# Minibinder variants against a Bacillota cAMP-binding domain

The target was the cAMP-binding domain of CRP or of a regulatory subunit of cAMP-dependent protein kinases, from Bacillota.

Target sequence: MYEEWVDVLHKTDLFRNINKEELLVMLHCLSPRIRKYDKNEIVSIEGHDIDGIGVVLSGALTISKDNFDGSRVIINKLDSGDMFGEIAAFSERRLWPATVQAQGECHVMFMPPEKIVGSCQNACLSHKLLIMNMLKIVSNKAMNLNRKIEYLSIKSIREKICKFLMEQYKKQQSTTLHLNMNRNEMADFLNVTRPSLSREMSFMKDEGIIDYYRSSIKILDLDKLGECLS

Starting minibinder sequence: GKKEKIKKELLYEFLEKVKLATILIKYLKDEKFESKDISLEDIKEKKDIMIEHLKIQLKMNTEEMKKEIKKLEKI

Predicted starting complex, target first:
Amino acid sequence: MYEEWVDVLHKTDLFRNINKEELLVMLHCLSPRIRKYDKNEIVSIEGHDIDGIGVVLSGALTISKDNFDGSRVIINKLDSGDMFGEIAAFSERRLWPATVQAQGECHVMFMPPEKIVGSCQNACLSHKLLIMNMLKIVSNKAMNLNRKIEYLSIKSIREKICKFLMEQYKKQQSTTLHLNMNRNEMADFLNVTRPSLSREMSFMKDEGIIDYYRSSIKILDLDKLGECLS
Amino acid sequence: GKKEKIKKELLYEFLEKVKLATILIKYLKDEKFESKDISLEDIKEKKDIMIEHLKIQLKMNTEEMKKEIKKLEKI
């Protein structure tokens, strides 16, 4: 039953450092439910009870919410290996915050939160590694979310760009920055339009603060970049 | 406004992620789990850092969130 999914699960961040034999033993202990969904089938409905943390084993899902006018907005897409519903599953109300729908044939594993945390009579190393991996995943998601919140509080497009580039400078320890995102993704992260981002970057280039080409940005005047953050 | 609603929703999401992280930290602490990669002190420091970030964001936020932070500090 679980054997056919061990190769997929072994490669996920959630089961990092847990070998395939230990993973199979742990899966039998956790007793997750695996469900198959056909194209367009609803996996979960916003506001309905959640019975476990989801992990995509195969295929793809979309997460959406309905607007008051009846239209639907896609919030996120999930692929094989992605975990979802962890926040809702551990909340007191345990309600799906959004609708999840299969894009084609997919398989989803659901892990009951009570078996993940709580009083464990057999607290094996693999189970503790799972908890630590979940902690790392959730912590990274939280800190990324905090960064998004910080940027939403910044009103000036120039300040947003300066903060972003200073963070990249400190992270990469170089004035020549290589970004893992395109300009559309950067604009989305900063919560600005692509034309506004491009225009402001052009001004900063003309002022001798930066230069750029595609996903590469070079800081020409670090002092002036830092002065934007006042 | 729309921007303020988005920020508030993100803050509730952040709070919920910190709550989950705290639950997982409590489990690891209660089991006295340590590995070569992470100690119990490192785990506690991660919680403290996340709580400090929540407090910084709370200057613009509701009494509900402040109550939840006080609960997290006790764990």

All structures and binding outcomes described here were computed, and none was measured experimentally.

## Central contacts of the two binder helices

Mutation of lysine 17 to alanine, in the binder's first helix, was predicted to boost binding. The lysine had lain against target Ile87, Lys141, Ala142 and Leu145, whereas the alanine kept only the Ile87 contact. Removing a positive charge from beside Lys141 and its nonpolar neighbours may have outweighed the lost packing, although contacts also shifted elsewhere along the interface. This variant became the reference, the design on which later variants were built and against which they were compared.

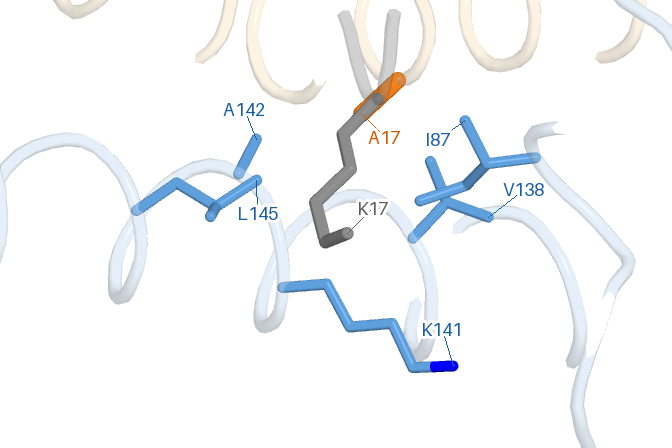
Binder lysine 17 (gray) to alanine (orange), with target Ile87, Val138, Lys141, Ala142 and Leu145 in blue. Here and below, any dashes link polar atoms that lie close in one sampled model; some don't hold up in repeat predictions, and the text doesn't count them.

In the second helix, histidine 53 to asparagine left predicted binding unchanged. Asparagine preserved the hydrogen bonding to target Asn146 and packed against that residue, while giving up the histidine's contacts with target Ala142 and Met143. One polar side chain apparently served about as well as the other, and the reference was retained.

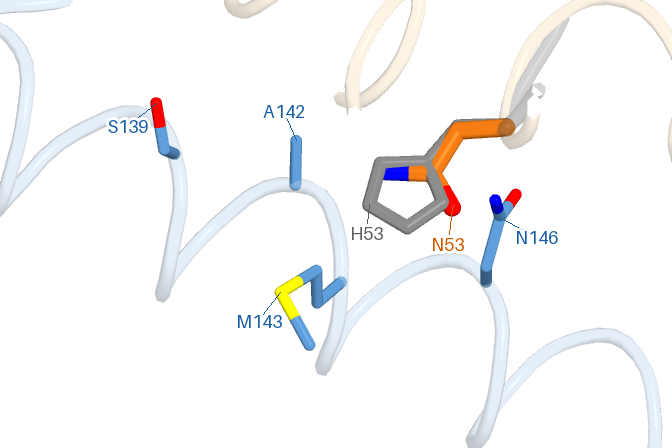
Binder histidine 53 to asparagine, with target Ser139, Ala142, Met143 and Asn146.

## Along the first binder helix

Changing tyrosine 12 to glutamine made no appreciable difference to the modelled interaction. The tyrosine had only grazed Arg93 in a target loop, and the glutamine found no lasting partner. The ring therefore seemed to contribute little at this peripheral position, and the mutation was not carried forward.

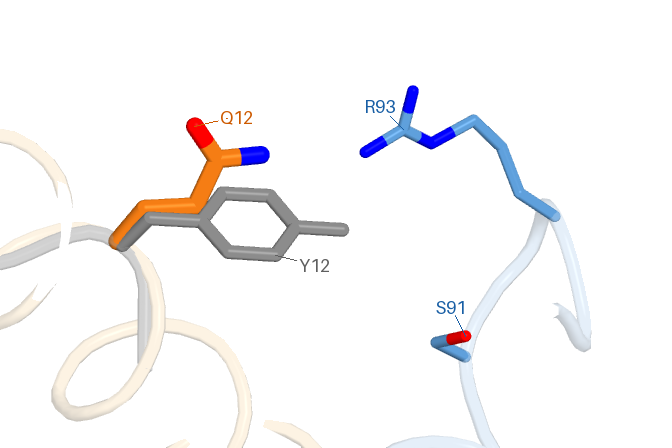
Binder tyrosine 12 to glutamine, with target Ser91 and Arg93.

Predicted binding was unchanged when leucine 11 was mutated to tyrosine. Both side chains rested on target Ile149, so the larger ring reached no additional residue. A hydrogen bond appeared between binder Lys7 and target Ser153 without evident benefit, and the reference kept Leu11.

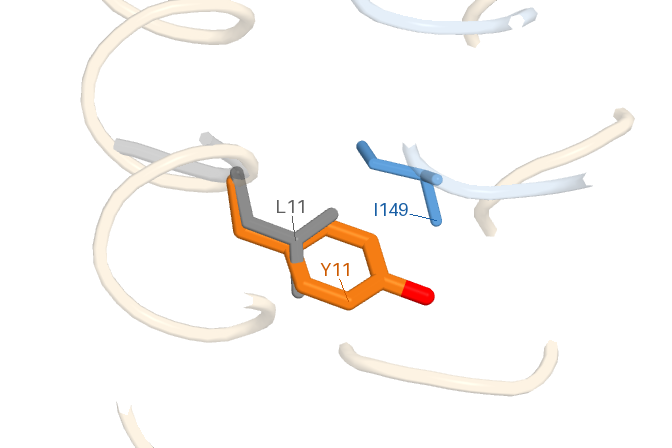
Binder leucine 11 to tyrosine, with target Ile149.

With tyrosine 27 mutated to phenylalanine, the modelled interaction was about as strong as before. Removing the hydroxyl eliminated a hydrogen bond to target His127, but the ring packed against that histidine and stayed on target Val117 and Ile131. This suggested that the ring mattered more than the hydrogen bond. Tyr27 remained in the reference.

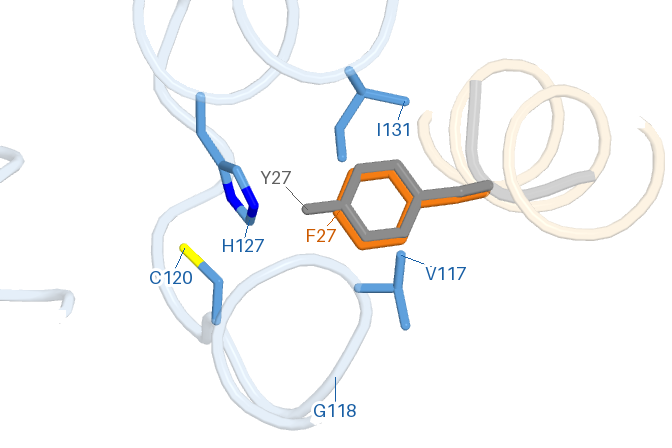
Binder tyrosine 27 to phenylalanine, with target Val117, Gly118, Cys120, His127 and Ile131.

Near the binder's amino terminus, lysine 3 to glutamate had a neutral effect on predicted binding. The lysine had donated a hydrogen bond to the backbone of target Leu152, while the glutamate made only marginal contact with target Asn191. Tolerance of a charge reversal implied that little depended on this position, and the reference stayed the same.

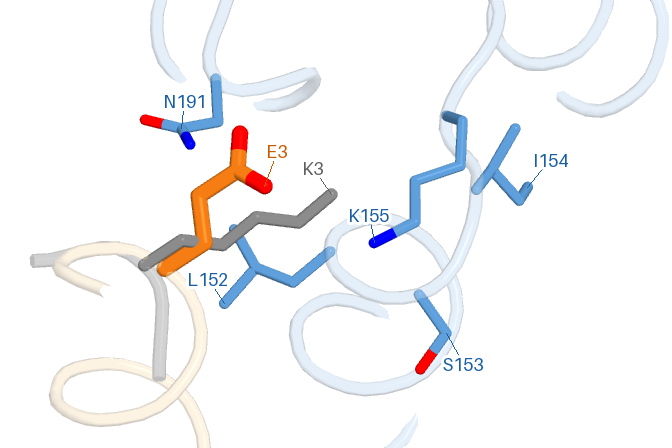
Binder lysine 3 to glutamate, with target Leu152, Ser153, Ile154, Lys155 and Asn191.

Mutating alanine 17 to glutamine was predicted neither to boost nor to diminish binding. Glutamine retained the contact with target Ile87, reached Val138 and Lys141, and formed a hydrogen bond to Glu86, while binder Leu20 lost its contact with Ile87. Because a long, neutral side chain did as well as alanine, the original lysine's drawback was more plausibly its charge than its size. The reference kept Ala17.

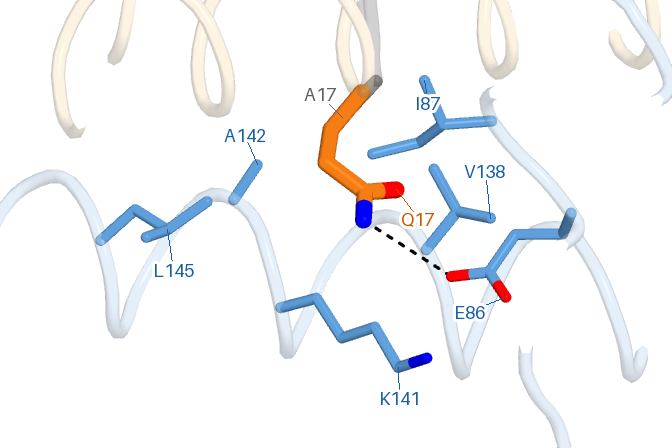
Binder alanine 17 to glutamine, with target Glu86, Ile87, Val138 and Lys141.

## The connecting loop and second binder helix

In the loop between the binder's helices, isoleucine 38 to tyrosine made the modelled interaction stronger. Isoleucine had touched target Lys128 and Leu129, whereas tyrosine lay across Leu129, Met132 and Lys136 and formed a hydrogen bond to Lys136. Nearby, binder Phe33 gained contacts with target Leu129 and Met132, and binder Asp37 hydrogen-bonded to target Asn17. A ring with a polar tip probably suited this patch, where nonpolar side chains adjoined a lysine. The variant became the new reference.

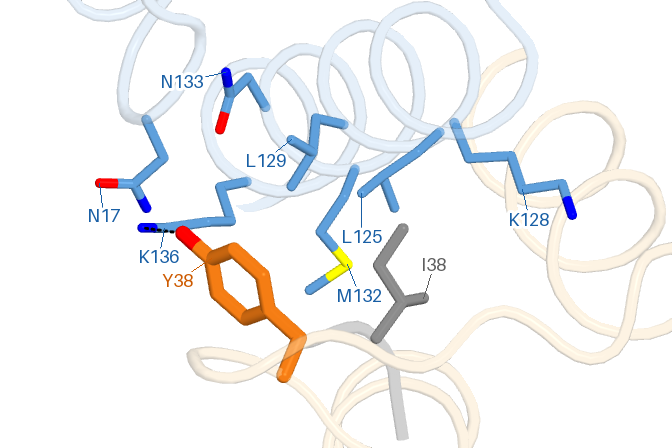
Binder isoleucine 38 to tyrosine, with target Asn17, Lys128, Leu129, Met132 and Lys136.

When histidine 53 in the second helix was mutated to leucine, predicted binding was improved. Histidine had contacted target Met143 and hydrogen-bonded to Asn146. Leucine gave up that bond but packed against Ala142, Met143 and Asn146, and binder Ile49 also came into contact with Met143. Since asparagine had preserved the hydrogen bonding without a gain, the site appeared to reward nonpolar packing. Leu53 joined Ala17 and Tyr38 in the reference.

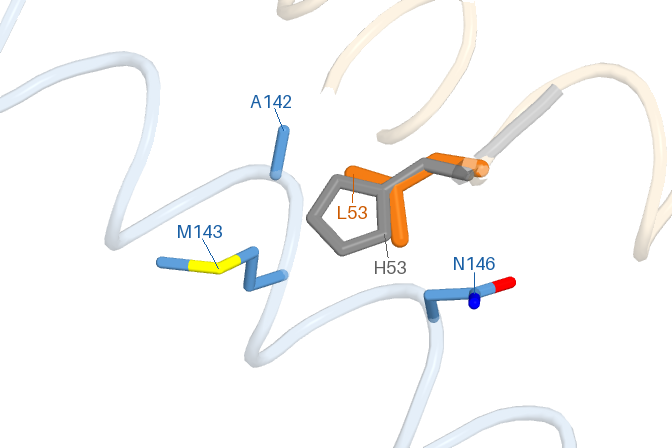
Binder histidine 53 to leucine, with target Ala142, Met143 and Asn146.

Farther along the second helix, methionine 60 to leucine did not alter predicted binding. Methionine had just brushed target Ile149, and the shorter leucine made no persistent contact with the target. There was apparently little to lose at this edge of the interface, and the mutation was set aside.

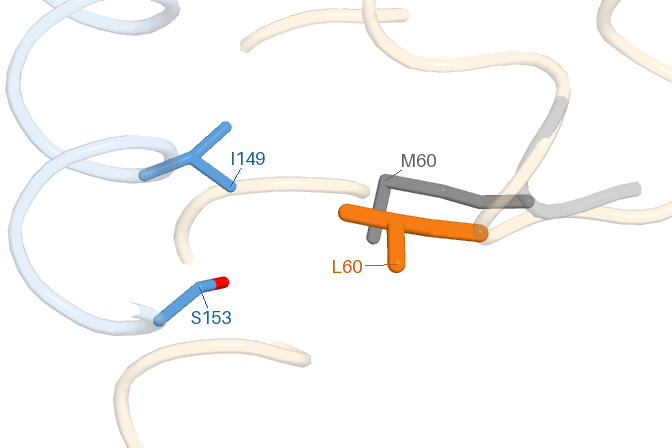
Binder methionine 60 to leucine, with target Ile149 and Ser153.

The loop mutation aspartate 37 to asparagine left the strength of the modelled interaction much the same. These similarly shaped side chains both lay against target Asn17, so the negative charge seemed unnecessary for that contact. The reference retained Asp37.

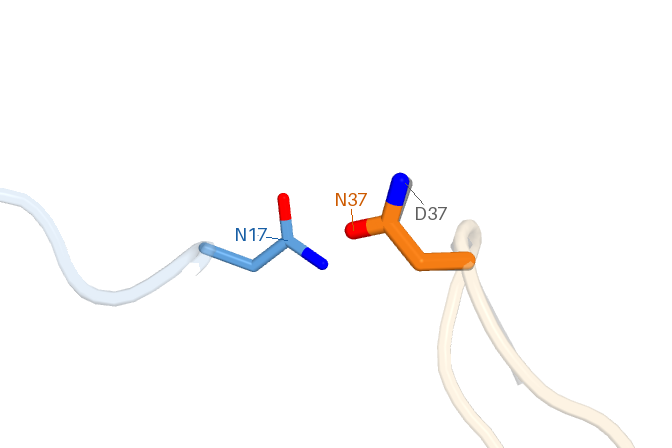
Binder aspartate 37 to asparagine, with target Asn17.

Serine 35 to phenylalanine, also in the loop, was predicted to diminish binding. Serine had sat at the fringe of target Leu125 and Leu129, whereas the phenylalanine settled against target Lys128. Binder Glu31 lost both its packing and its salt bridge with that lysine, and binder Phe33 separated from Leu129. The bulky ring probably made its contact at the expense of its neighbours, and it was not adopted.

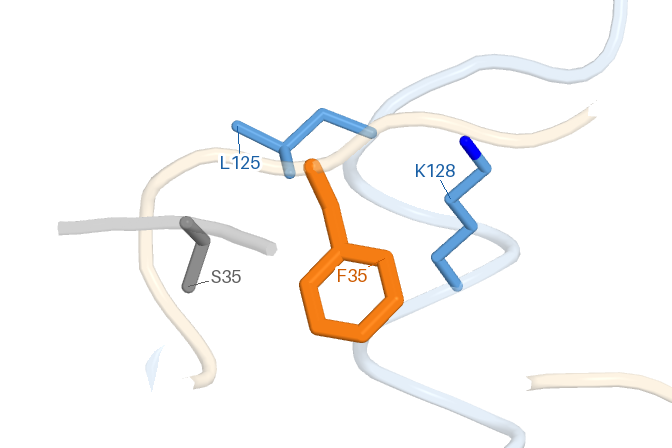
Binder serine 35 to phenylalanine, with the earlier binder superimposed on the new pose and target Leu125 and Lys128 shown.

Mutation of tyrosine 38 to glutamate reduced predicted binding. In the current reference, the tyrosine packed against target Leu129, Met132 and Lys136 and hydrogen-bonded to target Asn17 and Lys136. Glutamate held no stable contact, even though it could in principle have paired with a lysine, and the salt bridge from binder Glu31 to target Lys128 also disappeared. A carboxylate was presumably a poor substitute for a ring on this partly nonpolar surface. Tyr38 was kept.

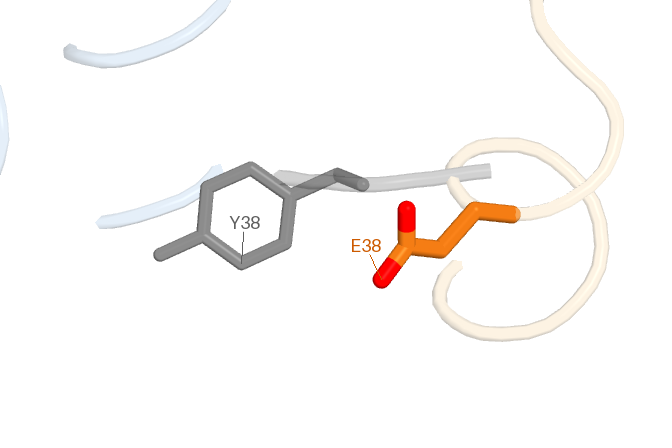
Binder tyrosine 38 to glutamate, with the earlier binder superimposed on the new pose and no target residue near enough to show.

## The first binder helix from its middle to the loop

The modelled interaction became weaker when leucine 28 was mutated to tryptophan. Leucine had fitted among target Lys128, Ile131 and Met132, and tryptophan kept only the Ile131 and Met132 contacts. In the binder loop, Phe33 lost target Leu129 and Met132, and Tyr38 lost its hydrogen bond to target Asn17. The large indole may have crowded the loop away from the target. The reference was not replaced.

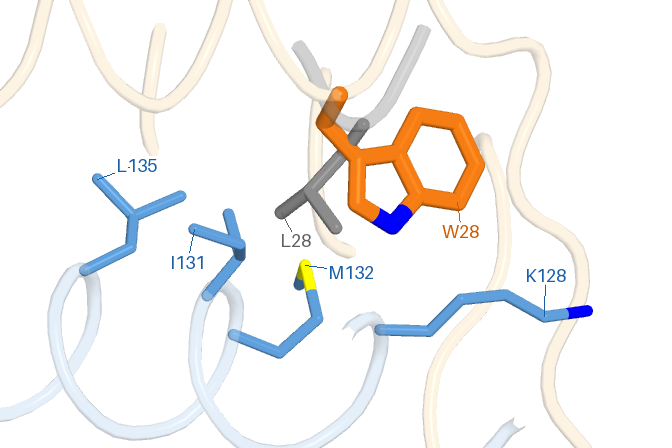
Binder leucine 28 to tryptophan, with target Lys128, Ile131, Met132 and Leu135.

Leucine 28 to valine was predicted to diminish binding. Valine touched target Ile131 and Met132 but no longer reached Lys128. Binder Tyr38 also lost its hydrogen bonds to target Asn17 and Lys136, along with its packing on the latter. The shorter, beta-branched side chain probably filled the site less well and gave the loop less support, and the variant was dropped.

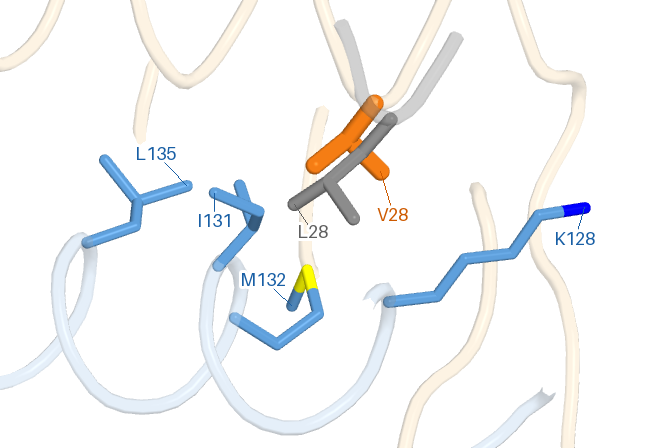
Binder leucine 28 to valine, with target Lys128, Ile131, Met132 and Leu135.

For leucine 28 to tyrosine, predicted binding was reduced. Tyrosine touched the same target residues as leucine, so its own contacts did not explain the result. However, binder Phe33 lost target Met132, and binder Tyr38 lost its packing and hydrogen bond with target Lys136. Every replacement at position 28 had thus disturbed loop contacts, suggesting that leucine's shape allowed the loop to seat against the target. Leu28 stayed in the reference.

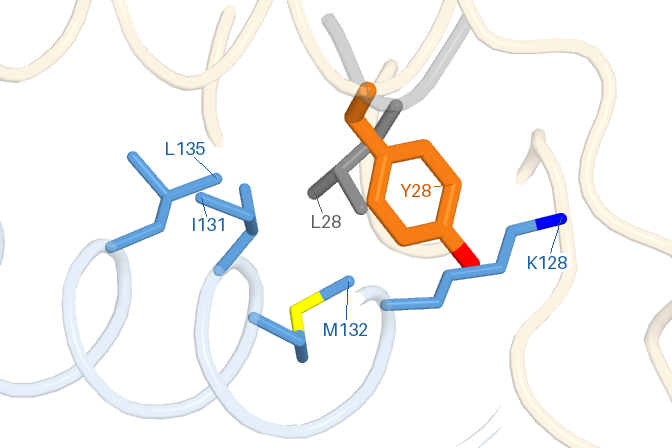
Binder leucine 28 to tyrosine, with target Lys128, Ile131, Met132 and Leu135.

At the end of the first helix, glutamate 31 to tyrosine left predicted binding level with the reference. The salt bridge to target Lys128 was lost, but the ring still packed on that lysine and also reached target Ala123. Either the added packing compensated, or the salt bridge was not in itself essential. The mutation was not taken forward.

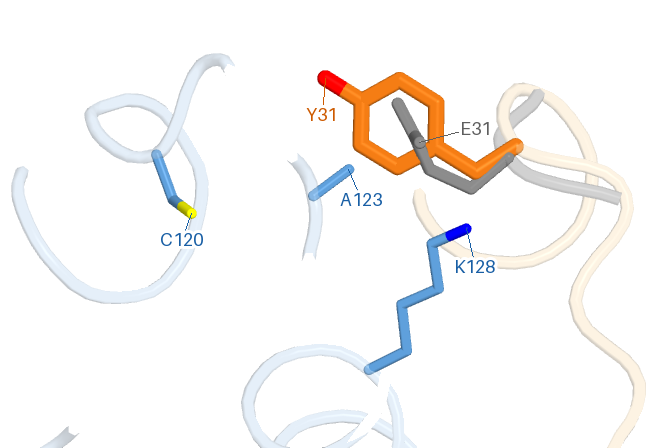
Binder glutamate 31 to tyrosine, with target Cys120, Ala123 and Lys128.

Mutation of alanine 21 to lysine made the modelled interaction far weaker. Alanine had only lightly touched target Leu135 and Val138, while lysine pressed against both and against Ser139. Contacts were lost at both ends of the interface, between binder Lys7 and target Leu152 and between the binder loop and target Asn17. A long, charged side chain in this largely nonpolar centre was probably costly to bury and may have shifted the whole binder. The reference kept Ala21.

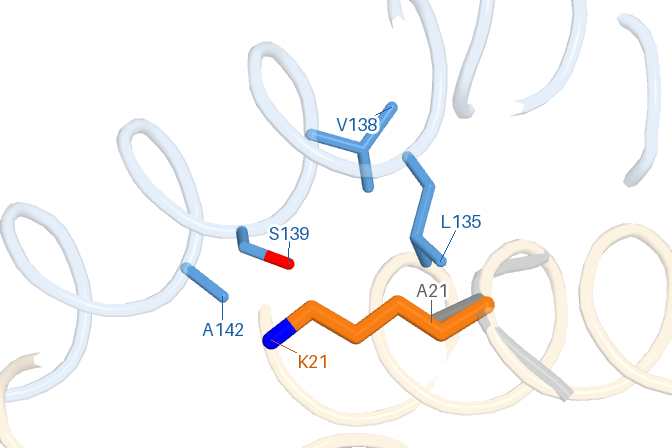
Binder alanine 21 to lysine, with target Leu135, Val138, Ser139 and Ala142.

## The complete interface

The best design overall combined lysine 17 to alanine, isoleucine 38 to tyrosine and histidine 53 to leucine. Its predicted binding was greatly improved over that of the starting design, and its interface was modelled with confidence.

Final minibinder sequence: GKKEKIKKELLYEFLEAVKLATILIKYLKDEKFESKDYSLEDIKEKKDIMIELLKIQLKMNTEEMKKEIKKLEKI

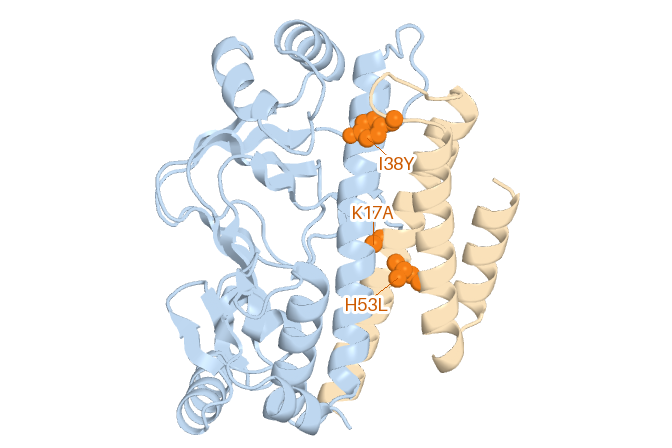
The final complex, with the target in pale blue, the binder in pale orange and side chains that differ from the starting design as orange spheres.

The predictions favoured a mostly nonpolar binder face laid along the target's helical surface from Lys128 to Leu152. On the first helix, binder Phe14 met target Ala142, Leu145 and Asn146; binder Leu20 met target Glu86, Ile87, Phe90 and Val138; and binder Leu24 met target Ile131, Met134 and Leu135. Binder Phe33 covered target Lys128, Leu129 and Met132, and binder Gln57 hydrogen-bonded to target Asn146. These positions were never mutated, so their importance was inferred from contacts alone.

Among the binder positions tested, the predictions favoured an uncharged residue at 17, beside target Lys141, and a small one at 21, facing target Leu135 and Val138. They preferred leucine at 28 against target Ile131 and Met132, tyrosine at 38 for combined packing and hydrogen bonding around target Met132 and Lys136, and leucine at 53 against target Ala142 and Met143. Either aromatic ring served at 27, and the substitutions tried at 3, 11, 12, 31, 37 and 60 made little difference.

The models argued against lysine at binder position 17 and especially at 21, against aromatic or shorter replacements for Leu28, and against a bulky ring at 35 or glutamate at 38. An additional contact was not enough to improve predicted binding, and the unfavourable mutations all came with losses among contacts that other binder residues had already made.